Fitting a nanobody to a MoaD/ThiS family protein

A lysine sits near the end of a helix in our target, a MoaD/ThiS family protein from Candidatus Yanofskybacteria, offering a binder both a greasy stem and a charged tip. That helix and two loops form the site for our nanobody. All the structures and binding effects here are predictions from evaluating computer-built interfaces, not measurements.

Target: METEKPKDRNPSTKELEHTVTIGGKPEKVSLEPGARLSDLLKKFLKTHPGLNLAGHSILLNSRLINHHEGELKENPILVQPSTVTIAPRLSGG

Starting nanobody: QVQLVESGGGLVQAGGSLRLSCAVSGRYAVILAEGWFRQAPGKEREFVAGIDVVDGSTYVADSAKGRFTISRDNAKNSVYLQMDSLKPEDTALYYCAASTRAYRGIPTSPSQYKYWGQGTQVTVSS

Co-folded model of the target and the binder:
């Protein structure tokens, strides 16, 4: 038997907790279900003044997501807790 | 490709009001701040108002404080500048701009904004 009831100021009980890693340092970011990769990146970048996605590769669950200076080539919905890695772009291409 | 398209400019009498709109296309873009700038002939482009896309906080330049209000419609991906109590010195070409970097406050320098619209003219007659 489940007890009650969240307070009216409580966060959503359906939020998903994602992880964003840069420089080997993981950071948790929570979003509502139905949020997209771009929403995750916006929320993450808000707490990292000066970070510019240009010059970095973005991996979603170890798969490369192509982008041109932050304009993503695909923007999937995050239907489950996901891991995003932001890594310096390799030279040569 | 990010595009910003301003609208709502025009000719208005002093004391009147206008509402500028900026439609931001490029739904895959990670935009963190949006702002309005203006440029009168012979002058440098100056900051008018800005909004943080993530938390909705705003900042309005001293010359417009109390008269202009910036707001955003997330569903339409649009940003607005409500301009009240207009003065002849508000006459300028008004630009919408977008930044892809996070700053500790609302960025107020043109160099902090990557994308720009072509501008909408506001002319305030006496």
């Amino acid at each position: 038997m489940e007890t009650e009831k969240p307070k009216d100021r409580n966060p959503s009980t359906k939020e998903l907790e994602h992880t964003v890693t840069i420089g080997g340092k993981p950071e948790k970011v929570s979003l509502e279900p139905g949020a997209r990769l771009s929403d995750l990146l916006k929320k993450f970048l808000k707490t990292h003044p000066g970070l510019n996605l240009a010059g970095h590769s973005i991996l979603l669950n170890s798969r490369l997501i192509n982008h041109h200076e932050g304009e993503l080539k695909e923007n999937p919905i995050l239907v489950q807790p996901s891991t995003v890695t932001i890594a310096p772009r390799l030279s040569g291409g | 490709q990010v595009q910003l398209v301003e609208s709502g400019g025009g000719l208005v009498q002093a004391g009147g009001s206008l509402r500028l709109s900026c439609a931001v296309s490029g739904r895959y873009a990670v935009i963190l701040a949006e702002g309005w700038f203006r440029q009168a002939p012979g002058k440098e482009r100056e900051f008018v108002a800005g909004i943080d896309v993530v938390d909705g906080s705003t900042y309005v330049a001293d010359s417009a404080k109390g008269r202009f209000t910036i707001s955003r419609d997330n569903a339409k991906n649009s940003v607005y500048l409500q301009m009240d109590s207009l003065k002849p010195e508000d006459t300028a070409l008004y630009y919408c701009a977008a930044s892809t970097r996070a700053y500790r406050g609302i960025p107020t320098s043109p160099s902090q904004y990557k994308y720009w619209g072509q501008g909408t003219q506001v002319t305030v007659s006496s």

Numbering is sequential along each chain, with no antibody scheme. The lysine is the target's Lys46, which meets Asp52, Val54 and Asp55 in CDR2, the nanobody's second binding loop. Each variant is made from and compared with the best design so far, called the parent.

We begin with Tyr28Asn and Arg101Gly. In CDR1, Tyr28 lies along target residues Leu72 to Asn75 and shares a backbone hydrogen bond with Leu72. In CDR3, Arg101 touches target Asn52 and bonds to the Gly50 backbone. Predicted affinity increases, and both mutations carry forward. Asn28 keeps the backbone bond and adds hydrogen bonds to Leu72 and Asn75. Gly101 has no lasting contact, but its neighbor Ala102 settles against target Leu45 and Pro49. The added bonds, a more flexible CDR3, or both may be responsible.

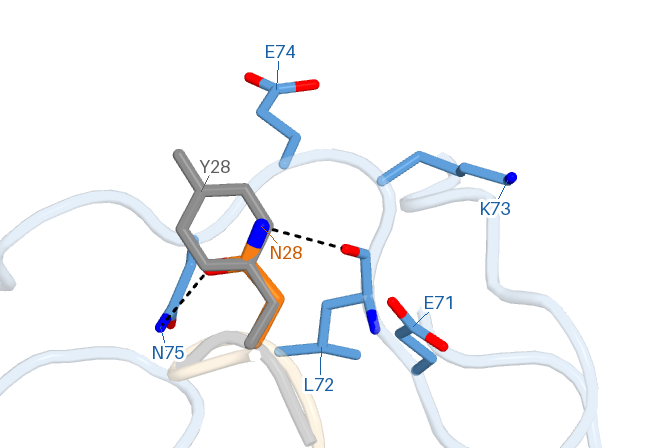
Tyr28Asn beside target Glu71 to Asn75, with the old side chain gray, the new one orange and target residues blue. Throughout, dashed lines are the polar contacts of just the one model drawn; a bond that most other predictions lack is treated as absent in the text.

Next come Leu32Met and Ala102Arg. Leu32, in CDR1, rests on Lys42 and Leu45 of the target helix, while Ala102 touches Leu45 and Pro49 and bonds to the Gly50 backbone. Predicted affinity rises sharply, making this the parent. Met32 keeps the same partners and Arg102 lies against target Asn52. CDR3 also gains hydrogen bonds to the target, from Thr100 to the Glu69 backbone, Gly101 to the Leu53 backbone and Tyr103 to Lys46, although Asn28 loses its bond to Asn75 and Arg104 leaves Pro49. A reseated CDR3 plausibly explains the gain, but neither mutation can be credited alone.

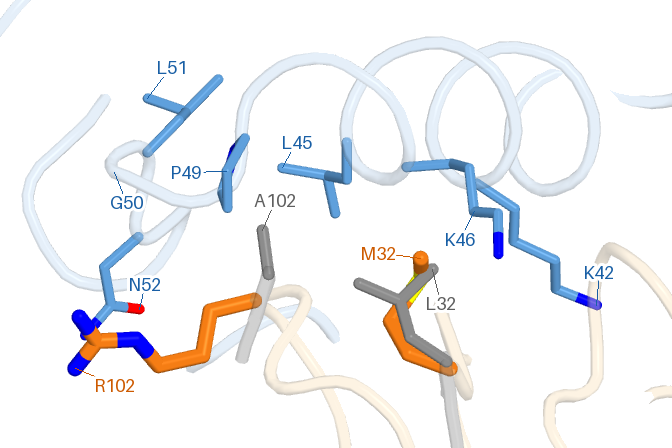
Leu32Met and Ala102Arg, with target residues including Lys42, Leu45, Pro49 and Asn52.

Ala33Ser in CDR1 and Gly56Asp in CDR2 change residues with no consistent target contact. The calculation strongly disfavors the pair and finds no reliable placement for the nanobody. Contacts do not explain this, though loop shape might.

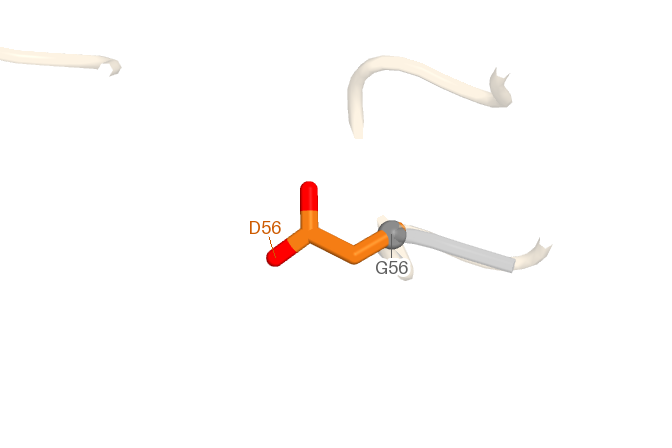
Gly56Asp laid onto the parent's pose, with no target residue near enough to draw.

Ile31Leu alters a CDR1 residue that grazes target Lys42, and Gly101Glu replaces the glycine bonded to target Leu53. By the model, this variant is far less likely to bind, and its position is uncertain. Glutamate may crowd the loop or be repelled by the target's nearby Glu69.

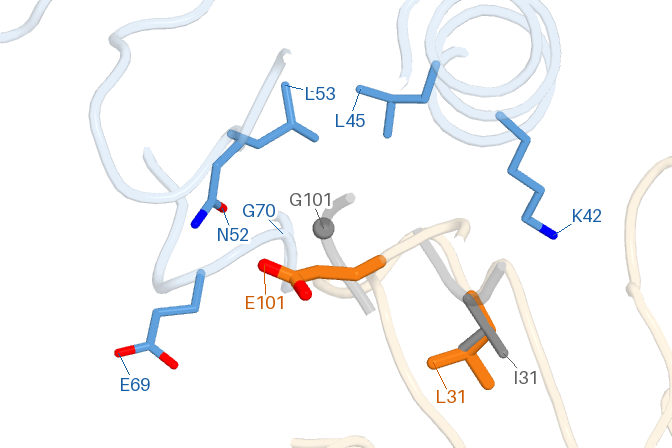
Ile31Leu and Gly101Glu laid onto the parent's pose, near target Lys42, Leu53 and Glu69.

Val30Asp is paired with Gly101Leu, again at the glycine facing Leu53. Val30, in CDR1, nestles among target Ser38, Leu41, Lys42, Leu53, Gly70 and Leu72, with a backbone bond to Gly70. Predicted affinity falls steeply, and no dependable complex emerges. Burying a charge among leucines is probably costly, though losing the glycine may also contribute.

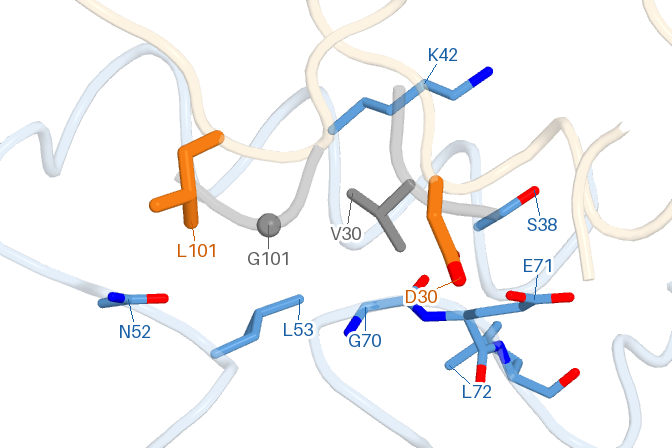
Val30Asp and Gly101Leu laid onto the parent's pose, near target Ser38, Leu53, Gly70 and Leu72.

Arg102Tyr and Tyr103Leu change neighbors in CDR3. The arginine touches target Asn52, while the tyrosine covers Leu45, Lys46 and Pro49 and hydrogen bonds to Lys46. The pair is predicted to destabilize the complex greatly. Neither new residue holds a contact, and the bonds from the binder's Thr100 and Gly101 vanish. Leucine lacks tyrosine's broad ring and hydroxyl, which may help explain why the loop loses its grip.

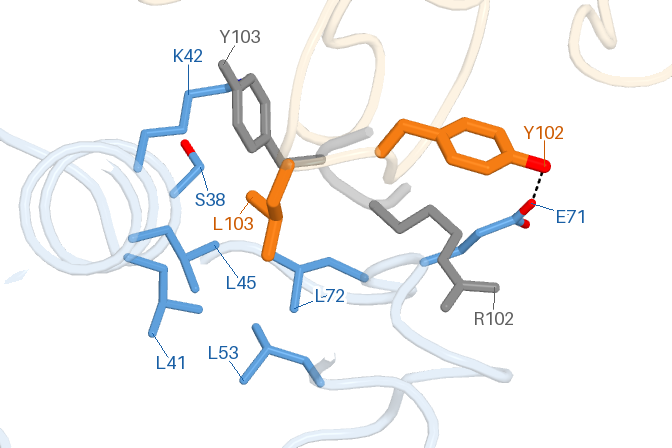
Arg102Tyr and Tyr103Leu, with the parent laid onto the new pose and target Leu41, Lys42, Leu45 and Leu53 among the residues drawn.

Arg27Lys comes with Val54Gly. Arg27, in CDR1, bonds through its backbone to target Asn75 and sits near the like-charged Arg36, while Val54 leans on target Lys42 and Lys46. Predicted affinity decreases greatly, leaving no trustworthy pose. Since lysine preserves the charge at 27, the loss of valine's cover over the lysine stems is a reasonable but unproven suspect.

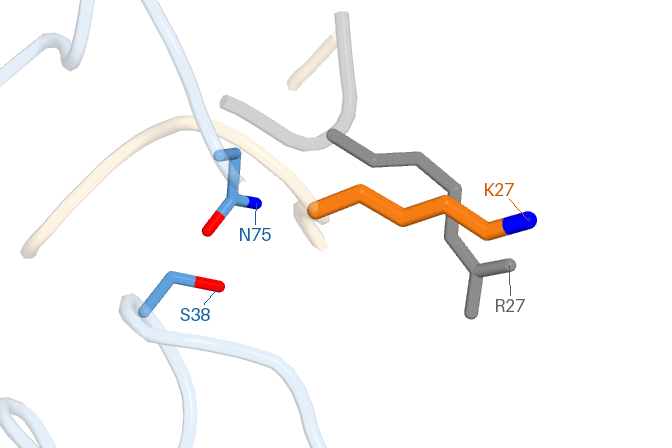
Arg27Lys with target Ser38 and Asn75.

Gly101Glu and Arg102Gly together replace the residues that meet target Leu53 and Asn52. This variant is heavily disfavored by the calculation. Glu101 only brushes Asn52, and Gly102 skims Pro49 and Leu51. The hydrogen bonds from binder positions 100, 101 and 103 disappear, and Asp55 no longer presses against target Lys46. A glycine one place along apparently cannot preserve the loop's fit.

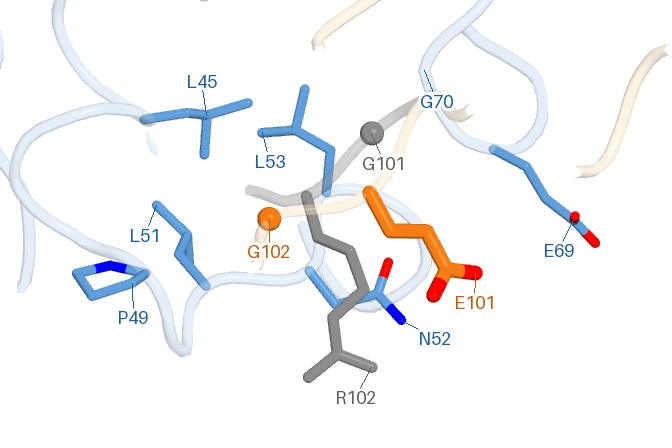
Gly101Glu and Arg102Gly near target Pro49, Leu51, Asn52 and Leu53.

Asn28Tyr and Gly101Arg restore the starting residues, replacing an asparagine against target Leu72 and Asn75 and the glycine bonded to Leu53. The model finds binding much less likely and cannot settle on an arrangement. The direction agrees with the first variant, but again the two positions cannot be separated.

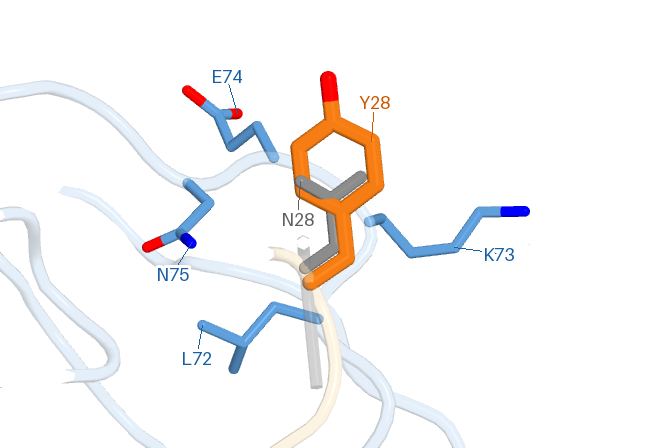
Asn28Tyr beside target Leu72, Lys73, Glu74 and Asn75.

Ala29Leu enlarges a CDR1 residue touching target Glu71, and Asp55Tyr replaces an aspartate that forms a salt bridge with target Lys46. Predicted affinity falls a long way, with no clear binding geometry. Tyrosine cannot supply the negative charge, and leucine may be too large for the alanine's space.

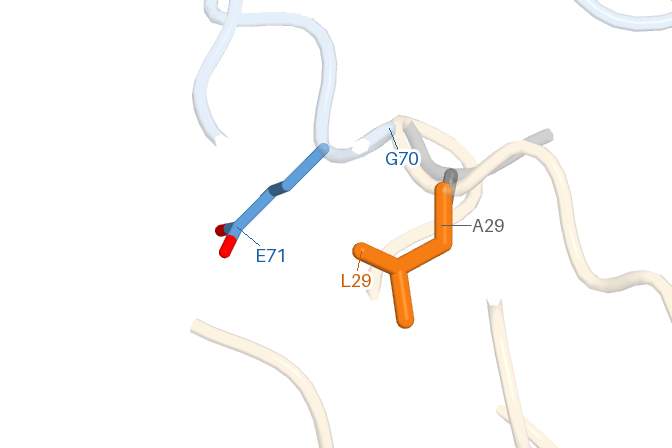
Ala29Leu with target Gly70 and Glu71.

Ile31Leu returns, now with Thr100Asn. Ile31 lightly touches target Lys42, and Thr100 bonds to the backbone of target Glu69. The mutations are predicted to destabilize the complex severely, and its structure is unresolved. Both variants containing Leu31 fare badly, so it may disturb CDR1, but it is never tested alone.

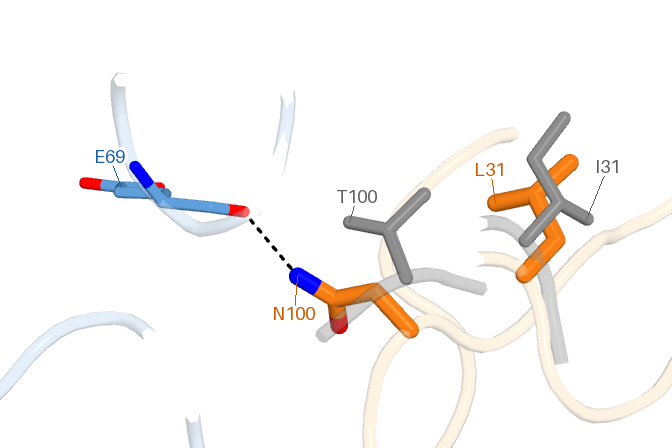
Ile31Leu and Thr100Asn with target Glu69.

Ile31Phe in CDR1 and Val53Ser in CDR2 change residues that each just reach target Lys42. Predicted affinity decreases. Phe31 keeps its glancing contact, while Ser53 has no persistent one. Such small contact changes offer little explanation.

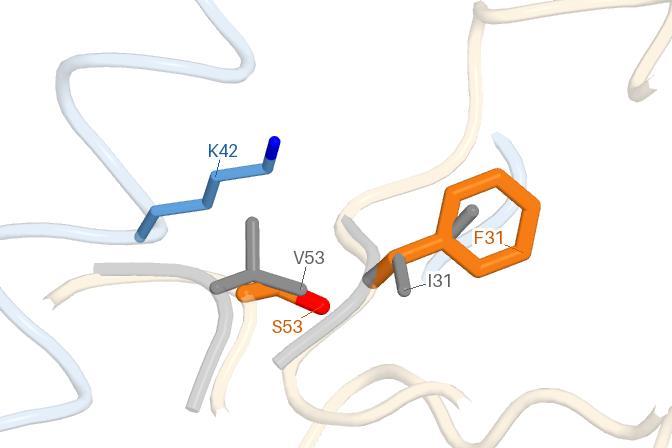
Ile31Phe and Val53Ser with target Lys42.

Arg27Thr and Tyr103Gln replace the arginine bonded to target Asn75 and the ring lying over Leu45, Lys46 and Pro49. By the model, the variant is much less likely to bind, and it cannot be placed with confidence. Glutamine can form hydrogen bonds but has no ring, so this result and the earlier leucine both suggest a need for tyrosine's flat surface, without isolating it.

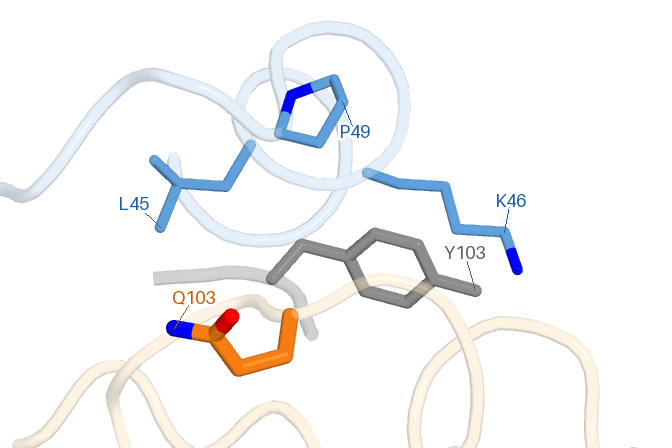
Tyr103Gln laid onto the parent's pose, beside target Leu45, Lys46 and Pro49.

Asn28Ala and Asp55Ser shorten the side chain against target Leu72 and Asn75 and one of those paired with Lys46. The calculation disfavors them by a wide margin and yields no convincing complex. As with tyrosine at 55, the missing salt bridge is a plausible cause, perhaps compounded by less contact at 28.

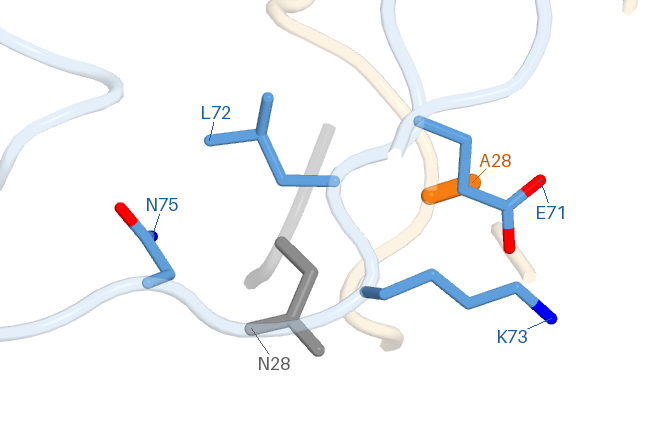
Asn28Ala laid onto the parent's pose, beside target Glu71, Leu72, Lys73 and Asn75.

Thr100Leu and Tyr115Asn sit at opposite ends of CDR3, where Thr100 bonds to the target's Glu69 backbone and Tyr115 to its Glu71. Predicted affinity rises, and this variant becomes the parent. Leu100 rests against Glu71, and Asn115 keeps a hydrogen bond to it. The threonine's bond is gone, as are the binder's Gln1 bond to Glu71 and Lys114 salt bridge to Glu69. Nonpolar contact with the glutamate's stem may outweigh these polar links, which must compete with water, though either mutation could be responsible.

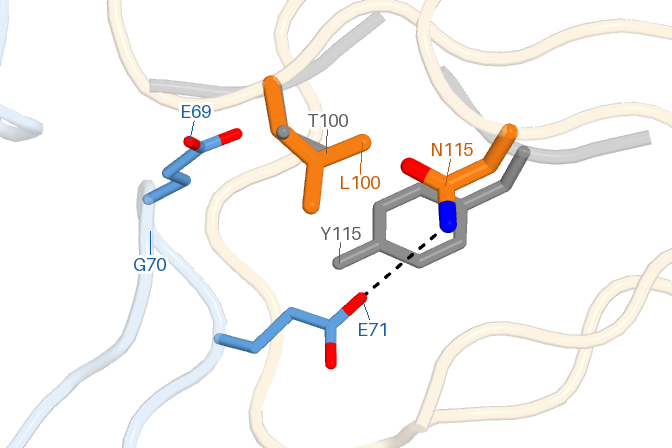
Thr100Leu and Tyr115Asn with target Glu69, Gly70 and Glu71.

Val30Leu enlarges the residue in the target's leucine-lined pocket, and Arg102Ser trims the one against Asn52. Predicted affinity is essentially unchanged, so the parent stays. Leu30 keeps the Gly70 backbone bond but no longer nestles against Leu53 or Gly70, and Ser102 only skims Gly50 to Asn52. The binder's Val2 and Leu100 leave Glu71, Gly101 loses its Leu53 bond, and Arg27 nears target Arg36. Regained hydrogen bonds from Gln1 to target Glu71 and Asn28 to target Leu72 may offset those costs.

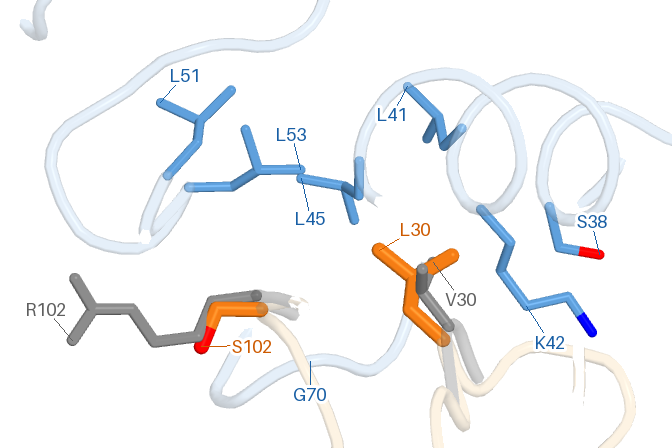
Val30Leu and Arg102Ser near target Leu41, Lys42, Leu51 and Leu53.

Val30Ile and Val54Phe enlarge the valine in that pocket and the one across target Lys42 and Lys46. The pair is predicted to destabilize the complex and is not kept. Ile30 retains all of valine's contacts, whereas Phe54 trades Lys42 for Lys43. The binder's Asp55 loses its close fit against Lys46 and Asn115 its bond to Glu71, though the Lys114 salt bridge returns. The changed contacts suggest that the ring disturbs CDR2, but isoleucine may share the blame.

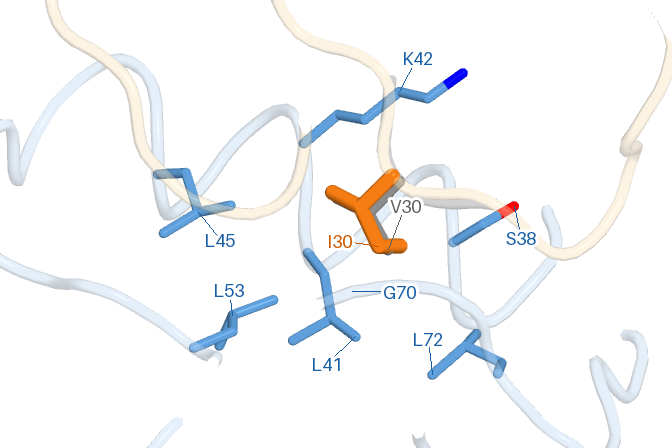
Val30Ile among target Leu41, Lys42, Leu53, Gly70 and Leu72.

The best design overall carries Tyr28Asn, Leu32Met, Thr100Leu, Arg101Gly, Ala102Arg and Tyr115Asn. Its predicted affinity is far above that of the starting nanobody, and its interface is modelled with confidence.

Final nanobody: QVQLVESGGGLVQAGGSLRLSCAVSGRNAVIMAEGWFRQAPGKEREFVAGIDVVDGSTYVADSAKGRFTISRDNAKNSVYLQMDSLKPEDTALYYCAASLGRYRGIPTSPSQYKNWGQGTQVTVSS

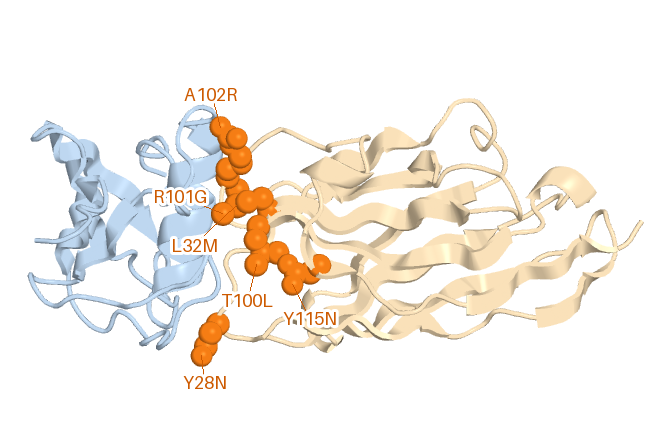
The final complex, with the target pale blue, the binder pale orange and side chains that differ from the start as orange spheres.

Because the mutations come in pairs, what this target wants at any single position remains an inference. In CDR1, the predictions favor a compact hydrophobic residue at 30, valine or perhaps leucine, in the pocket formed by target Leu41, Leu53 and Leu72. Around it, they favor asparagine at 28 along the target's Leu72 backbone and a nonpolar chain such as methionine at 32 against the helix. Target Lys46 is best served when both its tip and its stem are met, by aspartates at binder positions 52 and 55, a modest valine at 54 and tyrosine at 103.

Elsewhere in CDR3, the predictions favor glycine at 101, probably for its size or flexibility, since its hydrogen bond can be lost without net cost. Leucine at 100 and asparagine at 115 together suit target Glu71, and arginine at 102 fits beside Asn52 but appears replaceable. The calculations argue against putting a charge at 30, adding a large side chain at 101, removing the acid at 55 or the ring at 103, and making 54 much smaller or larger. They also advise caution at 31, 33 and 56, where residues with little or no target contact may still shape the loops.